# Designing a minibinder against a DUF4180 domain-containing protein

Our target was a DUF4180 domain-containing protein from Ensifer.

Target sequence: MEQLVEIGNTRVLRCADEGGLLRVAGDANDFLGDAWAHSADMLAIPVTRLGPDFLNLSTRVAGEVFQKFVNYRMKCAIVGDISGALESSKALGDFVRETNKGNALWFVHDFDALRLKLASAA

Starting minibinder: SEEERRRFQLEFAIALFRAFLRNIQTAENEKEIIEAEFLYSLFLSFAEENGFSEEEFVEEALEFDEE

A model of the two together, with the target as the first chain:
């Protein structure tokens, strides 16, 4: 069950572990709609909601989804273990390293890590 | 708010370009080069769609990539 969680000054929609997957760029609209319905500033999307090839950058799905989130000023956190994808792609690792330095998109191991990261930013 | 959206978009585009720079510097085989090219193509697509010049990002990304 999805939950709206307020951490510092950020209203985070914690997406449910099960539900519709992010498989293609159009699937982002459902997540944005849910965020808007809750007046959320950030989507926290568990890795279990990602389609099987989402983190394969060559499919361009992740790029297009994240681009849409950024264009609508929706911050995003991908929550969960992505070590398998990281082992198969240097490009993903460099992408994750660089986006984690910013404020638009984060990859964190679990929701508690997200809480800590947002609390230290406040 | 338009300034904040522009800044938000700029941060993401810079991250894409920096990831490209790091990845191409360490690429050791054809697969890794192809992946770096995908990062660059995402950067270009995002920059064009949002009206950012390539020169604007390259200068800023190069300054930040010193470590």
């Amino acid at each position: 069950m999805e939950q709206l969680v307020e951490i510092g000054n950020t209203r985070v929609l914690r997406c449910a572990d099960e539900g519709g997957l992010l498989r293609v760029a159009g699937d982002a609209n459902d997540f944005l709609g849910d965020a808007w319905a809750h007046s959320a500033d950030m989507l926290a999307i568990p890795v279990t909601r990602l389609g099987p090839d989402f983190l394969n950058l060559s499919t361009r799905v992740a790029g297009e989804v994240f681009q849409k989130f950024v264009n609508y000023r929706m911050k995003c956190a991908i929550v969960g273990d992505i070590s398998g994808a990281l082992e198969s792609s240097k490009a993903l690792g460099d992408f994750v390293r660089e986006t984690n330095k910013g404020n638009a998109l984060w990859f964190v191991h679990d929701f508690d890590a997200l809480r800590l990261k947002l609390a230290s930013a406040a | 708010s338009e300034e904040e959206r522009r800044r938000f978009q700029l941060e993401f585009a810079i991250a894409l370009f920096r990831a490209f720079l790091r990845n191409i510097q360490t690429a050791e085989n054809e697969k890794e080069i192809i992946e770096a090219e995908f990062l660059y193509s995402l950067f270009l697509s995002f920059a064009e769609e949002n009206g950012f010049s390539e020169e604007e990002f390259v200068e800023e990304a190069l300054e930040f990539d010193e470590e």

Every structure and outcome you will meet here was computed, and none has been checked by experiment.

## 1. F8Y

Against the starting design, our first incumbent, F8Y likely tied on predicted binding. Phe8, in the binder's first helix, lay against the target's Val70, Arg73, Met74, Lys75 and Ala104. Tyrosine kept only Lys75 and Ala104, and the binder's Glu4 lost its salt bridge to target Arg73. New packing elsewhere may have compensated. We kept the starting design.

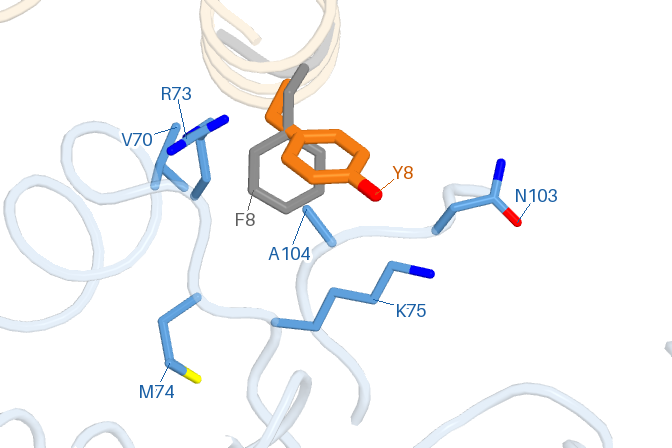
F8Y beside target Val70, Arg73, Lys75 and Ala104, with the old side chain gray, the new one orange and target residues blue. Throughout, dashed lines are the polar contacts of just the one model drawn; the description keeps to bonds found in a majority of the models.

## 2. E28K/F38R

As far as binding goes, E28K/F38R was predicted to be neutral. Binder position 28, in the loop, made no lasting target contact with either charge. In the second helix, arginine rested on target Ser58 just as Phe38 had, suggesting that this contact did not need a ring. Neither mutation was kept.

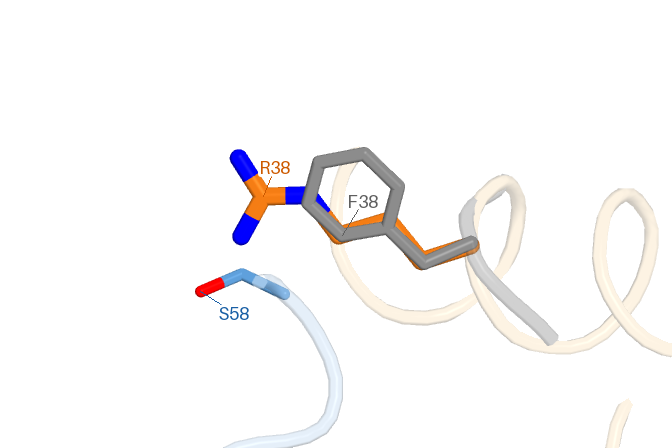
F38R next to target Ser58.

## 3. N23L/E35N

N23L/E35N in the binder weakened predicted binding. The binder's Asn23 and Glu35 had both touched target Ala91, and Asn23 had also made a backbone hydrogen bond with target Asp94. The variant could not be placed reliably on the target, so we had no new contacts to inspect and could not separate the mutations. The incumbent stayed.

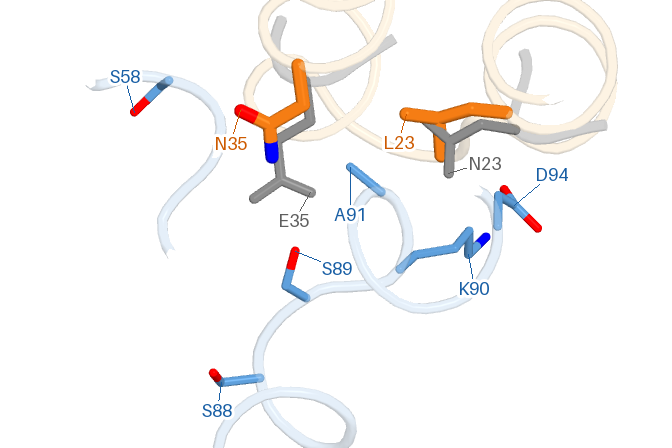
N23L/E35N near target Ser89, Lys90, Ala91 and Asp94.

## 4. F8M/E32K

Introducing F8M/E32K left the computed affinity about unchanged. Methionine, flexible and hydrophobic, preserved Phe8's contacts except for target Met74. In the second helix, Lys32 gave up the packing and salt bridge that Glu32 had made with target Lys90, and the binder's Glu4 again let go of target Arg73. Those salt bridges seemed dispensable, but we carried nothing forward.

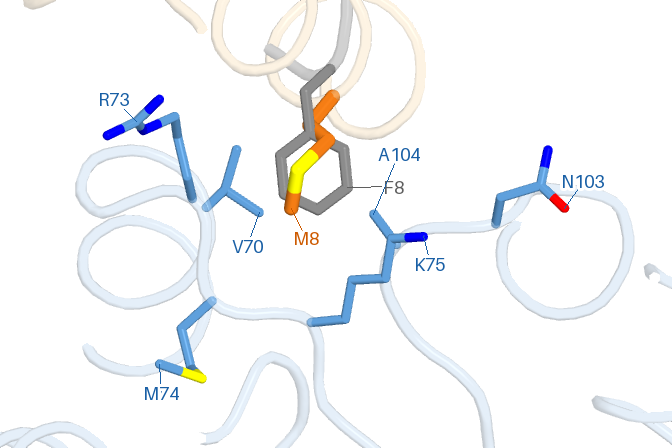
F8M among target Val70, Arg73, Met74, Lys75 and Ala104.

## 5. R22W/L39V

Against the incumbent, R22W/L39V likely lost on modelled binding. Consider Arg22, in the binder's first helix: it sat near the target's positive Arg97 and Lys101, but formed a salt bridge with Glu98. Tryptophan traded that bridge for a hydrogen bond to target Asp94. Meanwhile Leu39, in the second helix, had packed against target Ala91 and Phe95, whereas the shorter valine only grazed Leu57 and Ala91. Either loss could have mattered, and both mutations were dropped.

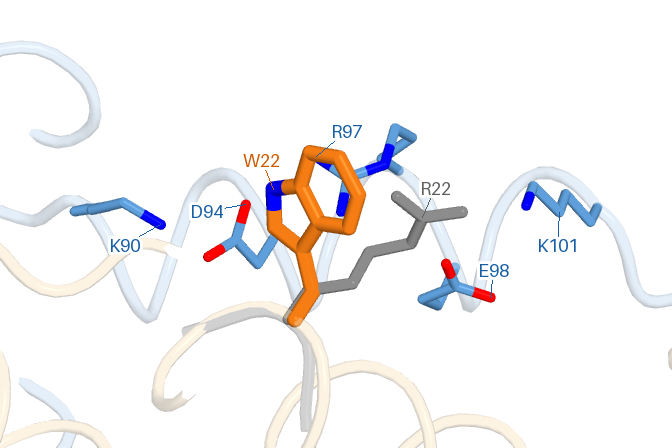
R22W facing target Asp94, Arg97, Glu98 and Lys101.

## 6. R22M/N50H

For binding the target, R22M/N50H was predicted to be detrimental. The binder's Met22 lay against target Asp94 and Glu98 but had no charge for a salt bridge. In the second helix, His50 hydrogen-bonded to target Asn71, which Asn50 had only brushed. The binder's Arg18 also came near the like-charged target Lys101. The new hydrogen bond apparently could not pay for these changes, and the incumbent stood.

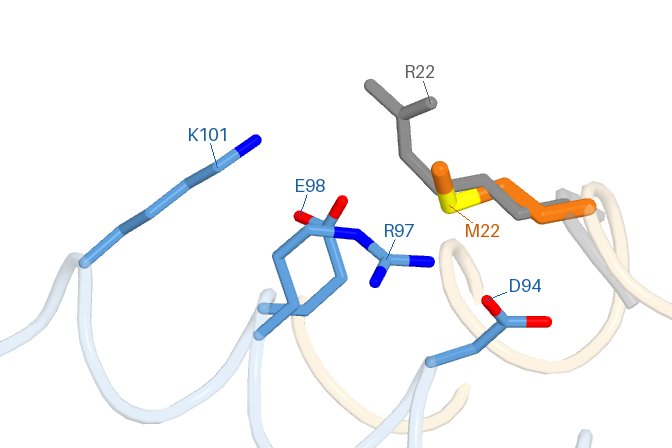
R22M beside target Asp94, Arg97, Glu98 and Lys101.

## 7. E28I/E35L

E28I/E35L in the binder greatly weakened predicted binding, leaving no trustworthy model of the complex. Loop residue Glu28 had made no regular contact, while Glu35 had lain against target Ala91. Notice that both variants replacing Glu35 lost a reliable placement. That cast suspicion on position 35, although each carried another mutation. We discarded this pair too.

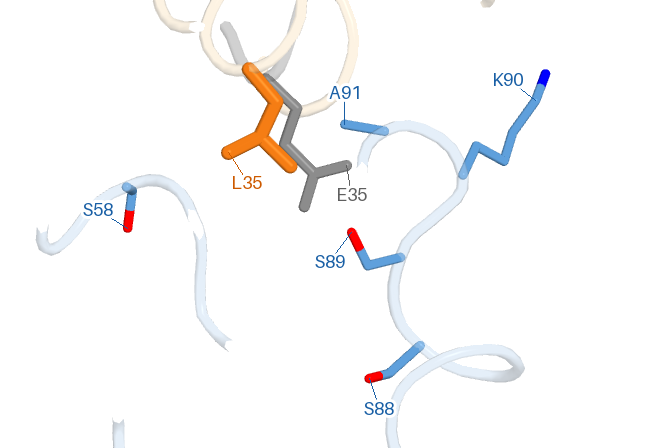
E35L near target Ser88, Ser89, Lys90 and Ala91.

## 8. F38Y/S41K

Introducing F38Y/S41K made little difference to the expected affinity. The binder's Tyr38 retained the contact with target Ser58. One turn along, Ser41 had hydrogen-bonded to target Arg60, and lysine replaced that bond with a nearby like charge. You might expect a penalty, but the flexible lysine may have kept the repulsion small. We stayed with the incumbent.

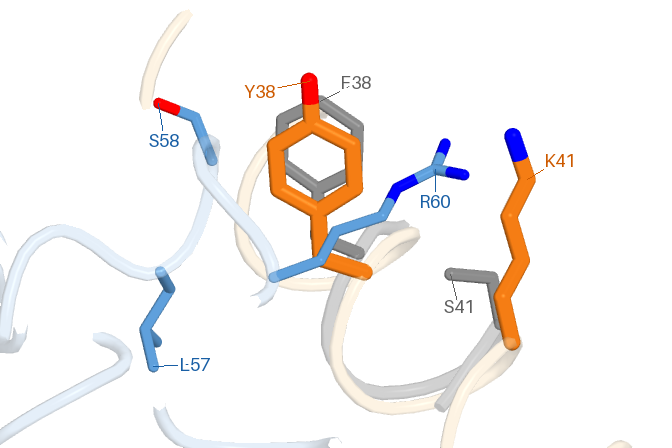
F38Y/S41K beside target Leu57, Ser58 and Arg60.

## 9. E11N/S41E

Against the incumbent, E11N/S41E likely won on predicted binding. In the binder's first helix, Glu11 had hardly reached target Asn103. Asparagine hydrogen-bonded to that residue's backbone, and the binder's Phe8 gained packing there too. In the second helix, Glu41 turned serine's hydrogen bond with target Arg60 into a salt bridge. Both changes made chemical sense, so we could not assign the credit. This variant became the incumbent.

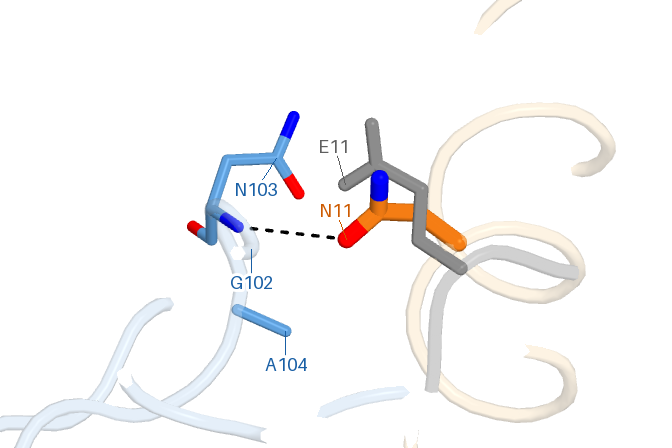
E11N alongside target Gly102, Asn103 and Ala104.

## 10. R22I/F46V

As far as binding goes, R22I/F46V was computed to be detrimental. The binder's Ile22 touched only target Asp94, with no salt bridge to Glu98. In the second helix, Phe46 had spanned target Gln67 and Val70, while valine reached only Gln67. The binder's Gln9 also lost its hydrogen bond to target Asn71. New contacts elsewhere seemingly fell short, and we kept neither mutation.

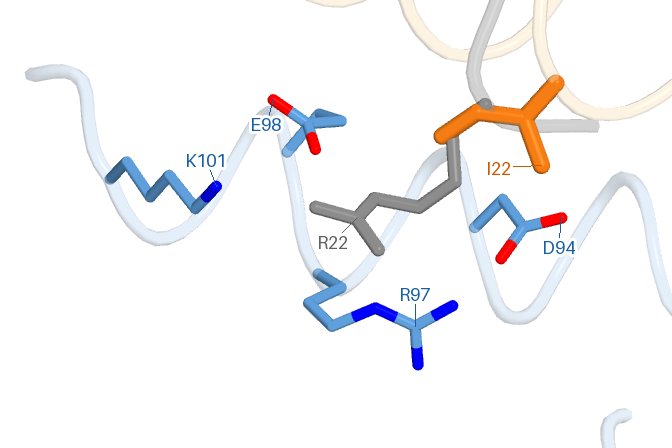
R22I facing target Asp94, Arg97, Glu98 and Lys101.

## 11. N23A

N23A in the binder greatly strengthened predicted binding. In the incumbent, Asn23 in the first helix had hydrogen-bonded to target Asp94 and the backbone of Lys90, and packed against Ala91 and Asp94. Alanine simply rested on Asp94.

So why would giving up hydrogen bonds help? The contacts alone did not tell us. Alanine favors helices, fits tight spaces and has no polar side chain to strip of water, and any of these could have contributed. Here a single mutation earned the credit, and it joined E11N/S41E in the new incumbent.

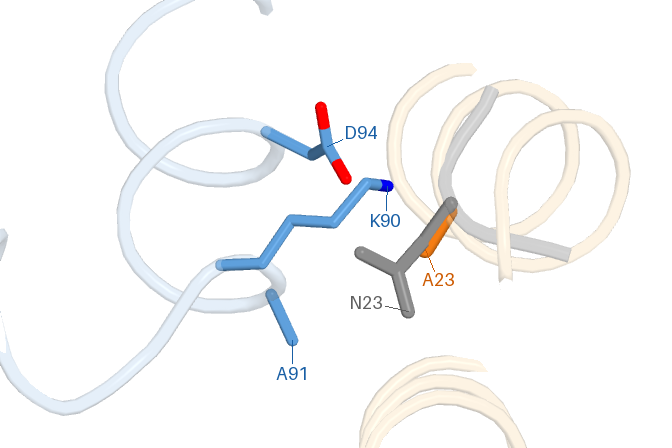
N23A next to target Lys90, Ala91 and Asp94.

## 12. Q9K/F38A

Introducing Q9K/F38A left the modelled affinity much as it was. In the binder's first helix, Lys9 exchanged glutamine's hydrogen bond with target Asn71 for packing on Val70 and Asn71. Ala38 only skimmed target Leu57, Ser58 and Arg60, and other contacts shifted in both directions. Once again the ring at binder position 38 looked optional. The incumbent remained.

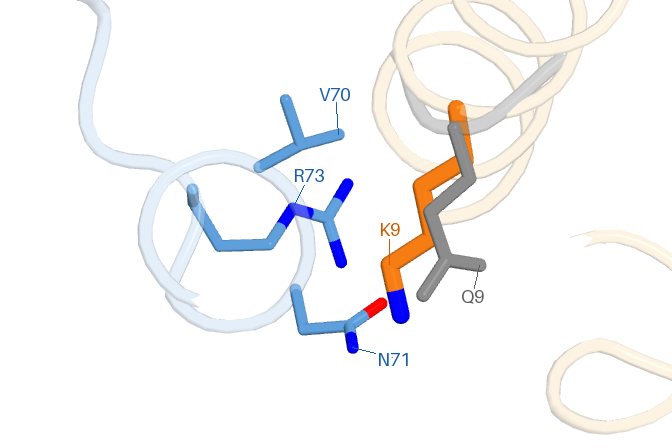
Q9K beside target Val70, Asn71 and Arg73.

## 13. A36M/F38W

Against the incumbent, A36M/F38W likely lost heavily on predicted binding. In the binder's second helix, Ala36 had lightly touched target Ala91, methionine found no stable contact, and Trp38 still lay on target Ser58. The binder's Asn11 and Ala23 lost their respective hydrogen bond to target Asn103 and packing on Asp94. Added bulk may have shifted the helices, but the contacts did not explain so large a drop. We rejected the pair.

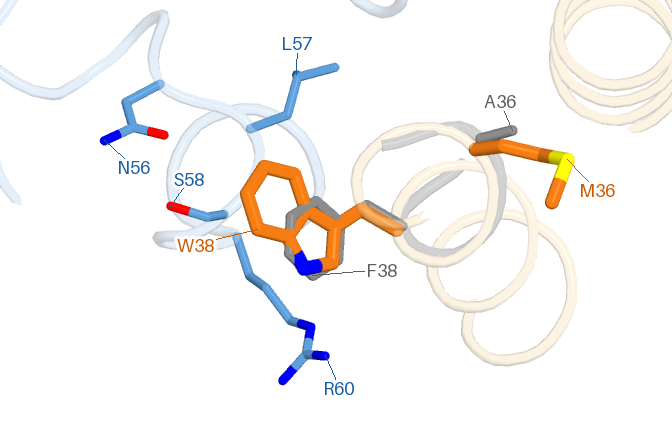
F38W/A36M with target Asn56, Leu57, Ser58 and Arg60.

## 14. F8R/E41S

For binding the target, F8R/E41S was predicted to be strongly detrimental. The binder's Arg8 lost phenylalanine's packing on target Val70, Arg73 and Asn103, and brought a positive charge close to Lys75. Reverting to Ser41 reduced the salt bridge with target Arg60 to a hydrogen bond. Since uncharged replacements at position 8 had been tolerated, charge was a plausible culprit, though the reversion could have shared the blame. Neither was retained.

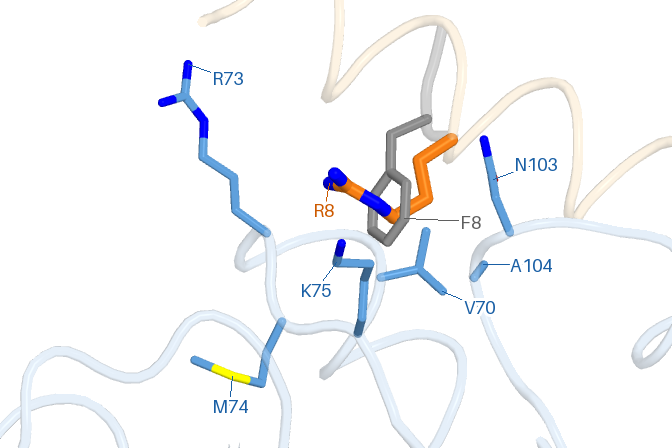
F8R among target Val70, Arg73, Lys75, Asn103 and Ala104.

## 15. F8Y

F8Y, now in the updated binder, left predicted binding about as it was. This time tyrosine held on to target Val70, Arg73, Asn103 and Ala104 but lost Lys75, and the binder's Asn11 lost its hydrogen bond to the Asn103 backbone. The extra hydroxyl thus seemed acceptable in both backgrounds without offering an advantage. We kept Phe8.

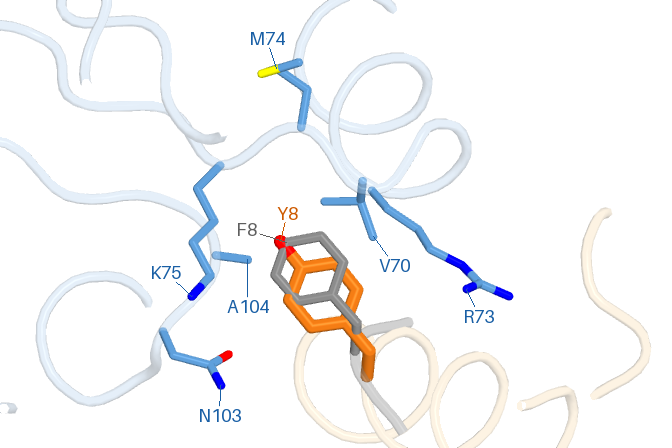
F8Y beside target Val70, Arg73, Lys75, Asn103 and Ala104.

## 16. R22Y/F38G

Introducing R22Y/F38G decreased the computed affinity. The binder's Tyr22 covered target Asp94, Arg97 and Glu98 but could not form the salt bridge. Gly38 lost hold of target Ser58, and glycine also tends to destabilize helices. Every variant replacing Arg22 had now fared worse, which pointed to its charge, though always with a second mutation present. The incumbent held.

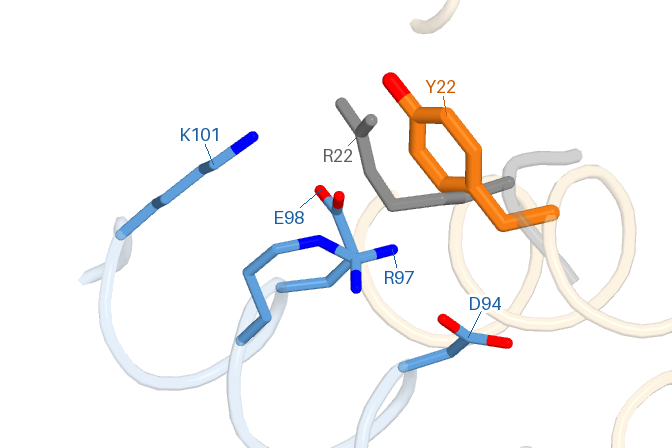
R22Y facing target Asp94, Arg97, Glu98 and Lys101.

## 17. L39Y

Against the incumbent, L39Y likely lost by a wide margin on predicted binding. The binder's Tyr39 kept leucine's contacts with target Leu57, Ala91 and Phe95, and even added a hydrogen bond to the Ala91 backbone. Those contacts did not account for the result. Perhaps the larger ring and its hydroxyl fitted poorly in this hydrophobic patch. We kept Leu39.

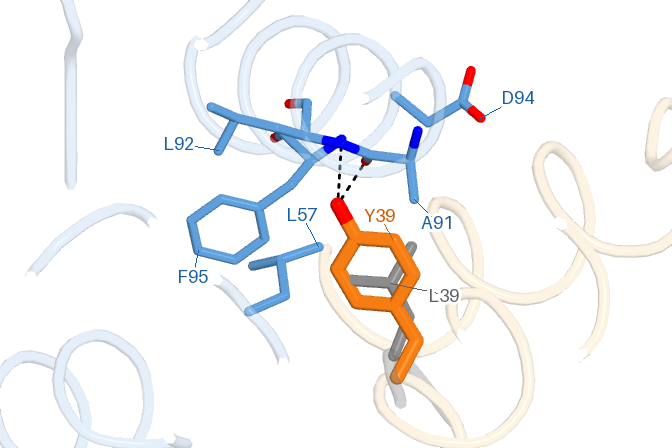
L39Y among target Leu57, Ala91, Leu92, Asp94 and Phe95.

## What this target wants

The best design carried E11N/N23A/S41E. It had a confidently modelled interface and was predicted to bind far better than the start.

Final minibinder: SEEERRRFQLNFAIALFRAFLRAIQTAENEKEIIEAEFLYELFLSFAEENGFSEEEFVEEALEFDEE

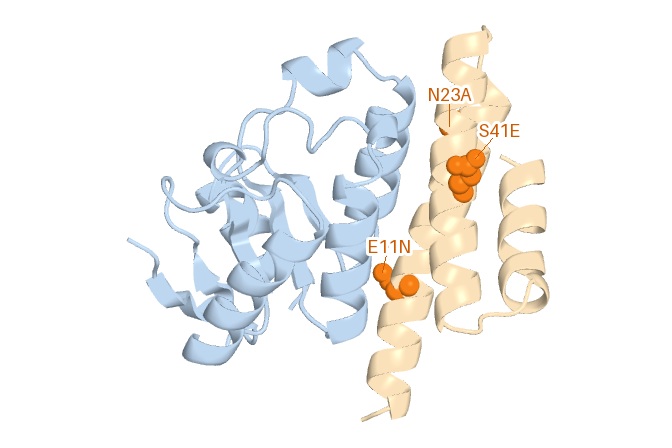
The final complex, with the target pale blue, the binder pale orange and the side chains at 11, 23 and 41 shown as orange spheres.

So what should you take home? The predictions favored hydrophobic packing from both binder helices. Phe8, Phe12 and Phe46 gathered around target Val70, while Leu16 and Leu39 met target Phe95, although binder positions 12 and 16 were never varied. Position 8 accepted a large, uncharged side chain. Position 39 did best with leucine, as tyrosine alone was very costly and valine appeared in a weaker pair.

The clearest predicted gain came from a small side chain, binder Ala23, against target Asp94. Around the hydrophobic contacts, the predictions favored matched polar partners: binder Asn11 with the target's Asn103 backbone, Glu41 with target Arg60, and Arg22 with target Glu98. Binder Glu35, beside target Ser89 and Ala91, also looked worth preserving. All these polar preferences came from paired mutations, so hold them more loosely.

Binder position 38 was more forgiving, with arginine, tyrosine and alanine all appearing in ties. The predictions argued against tyrosine at 39 and, less certainly, against arginine at 8, uncharged residues at 22 or 35, valine at 46, methionine at 36, and tryptophan or glycine at 38. And remember N23A and L39Y: on this target, a side chain's fit appeared to matter more than how many hydrogen bonds it made.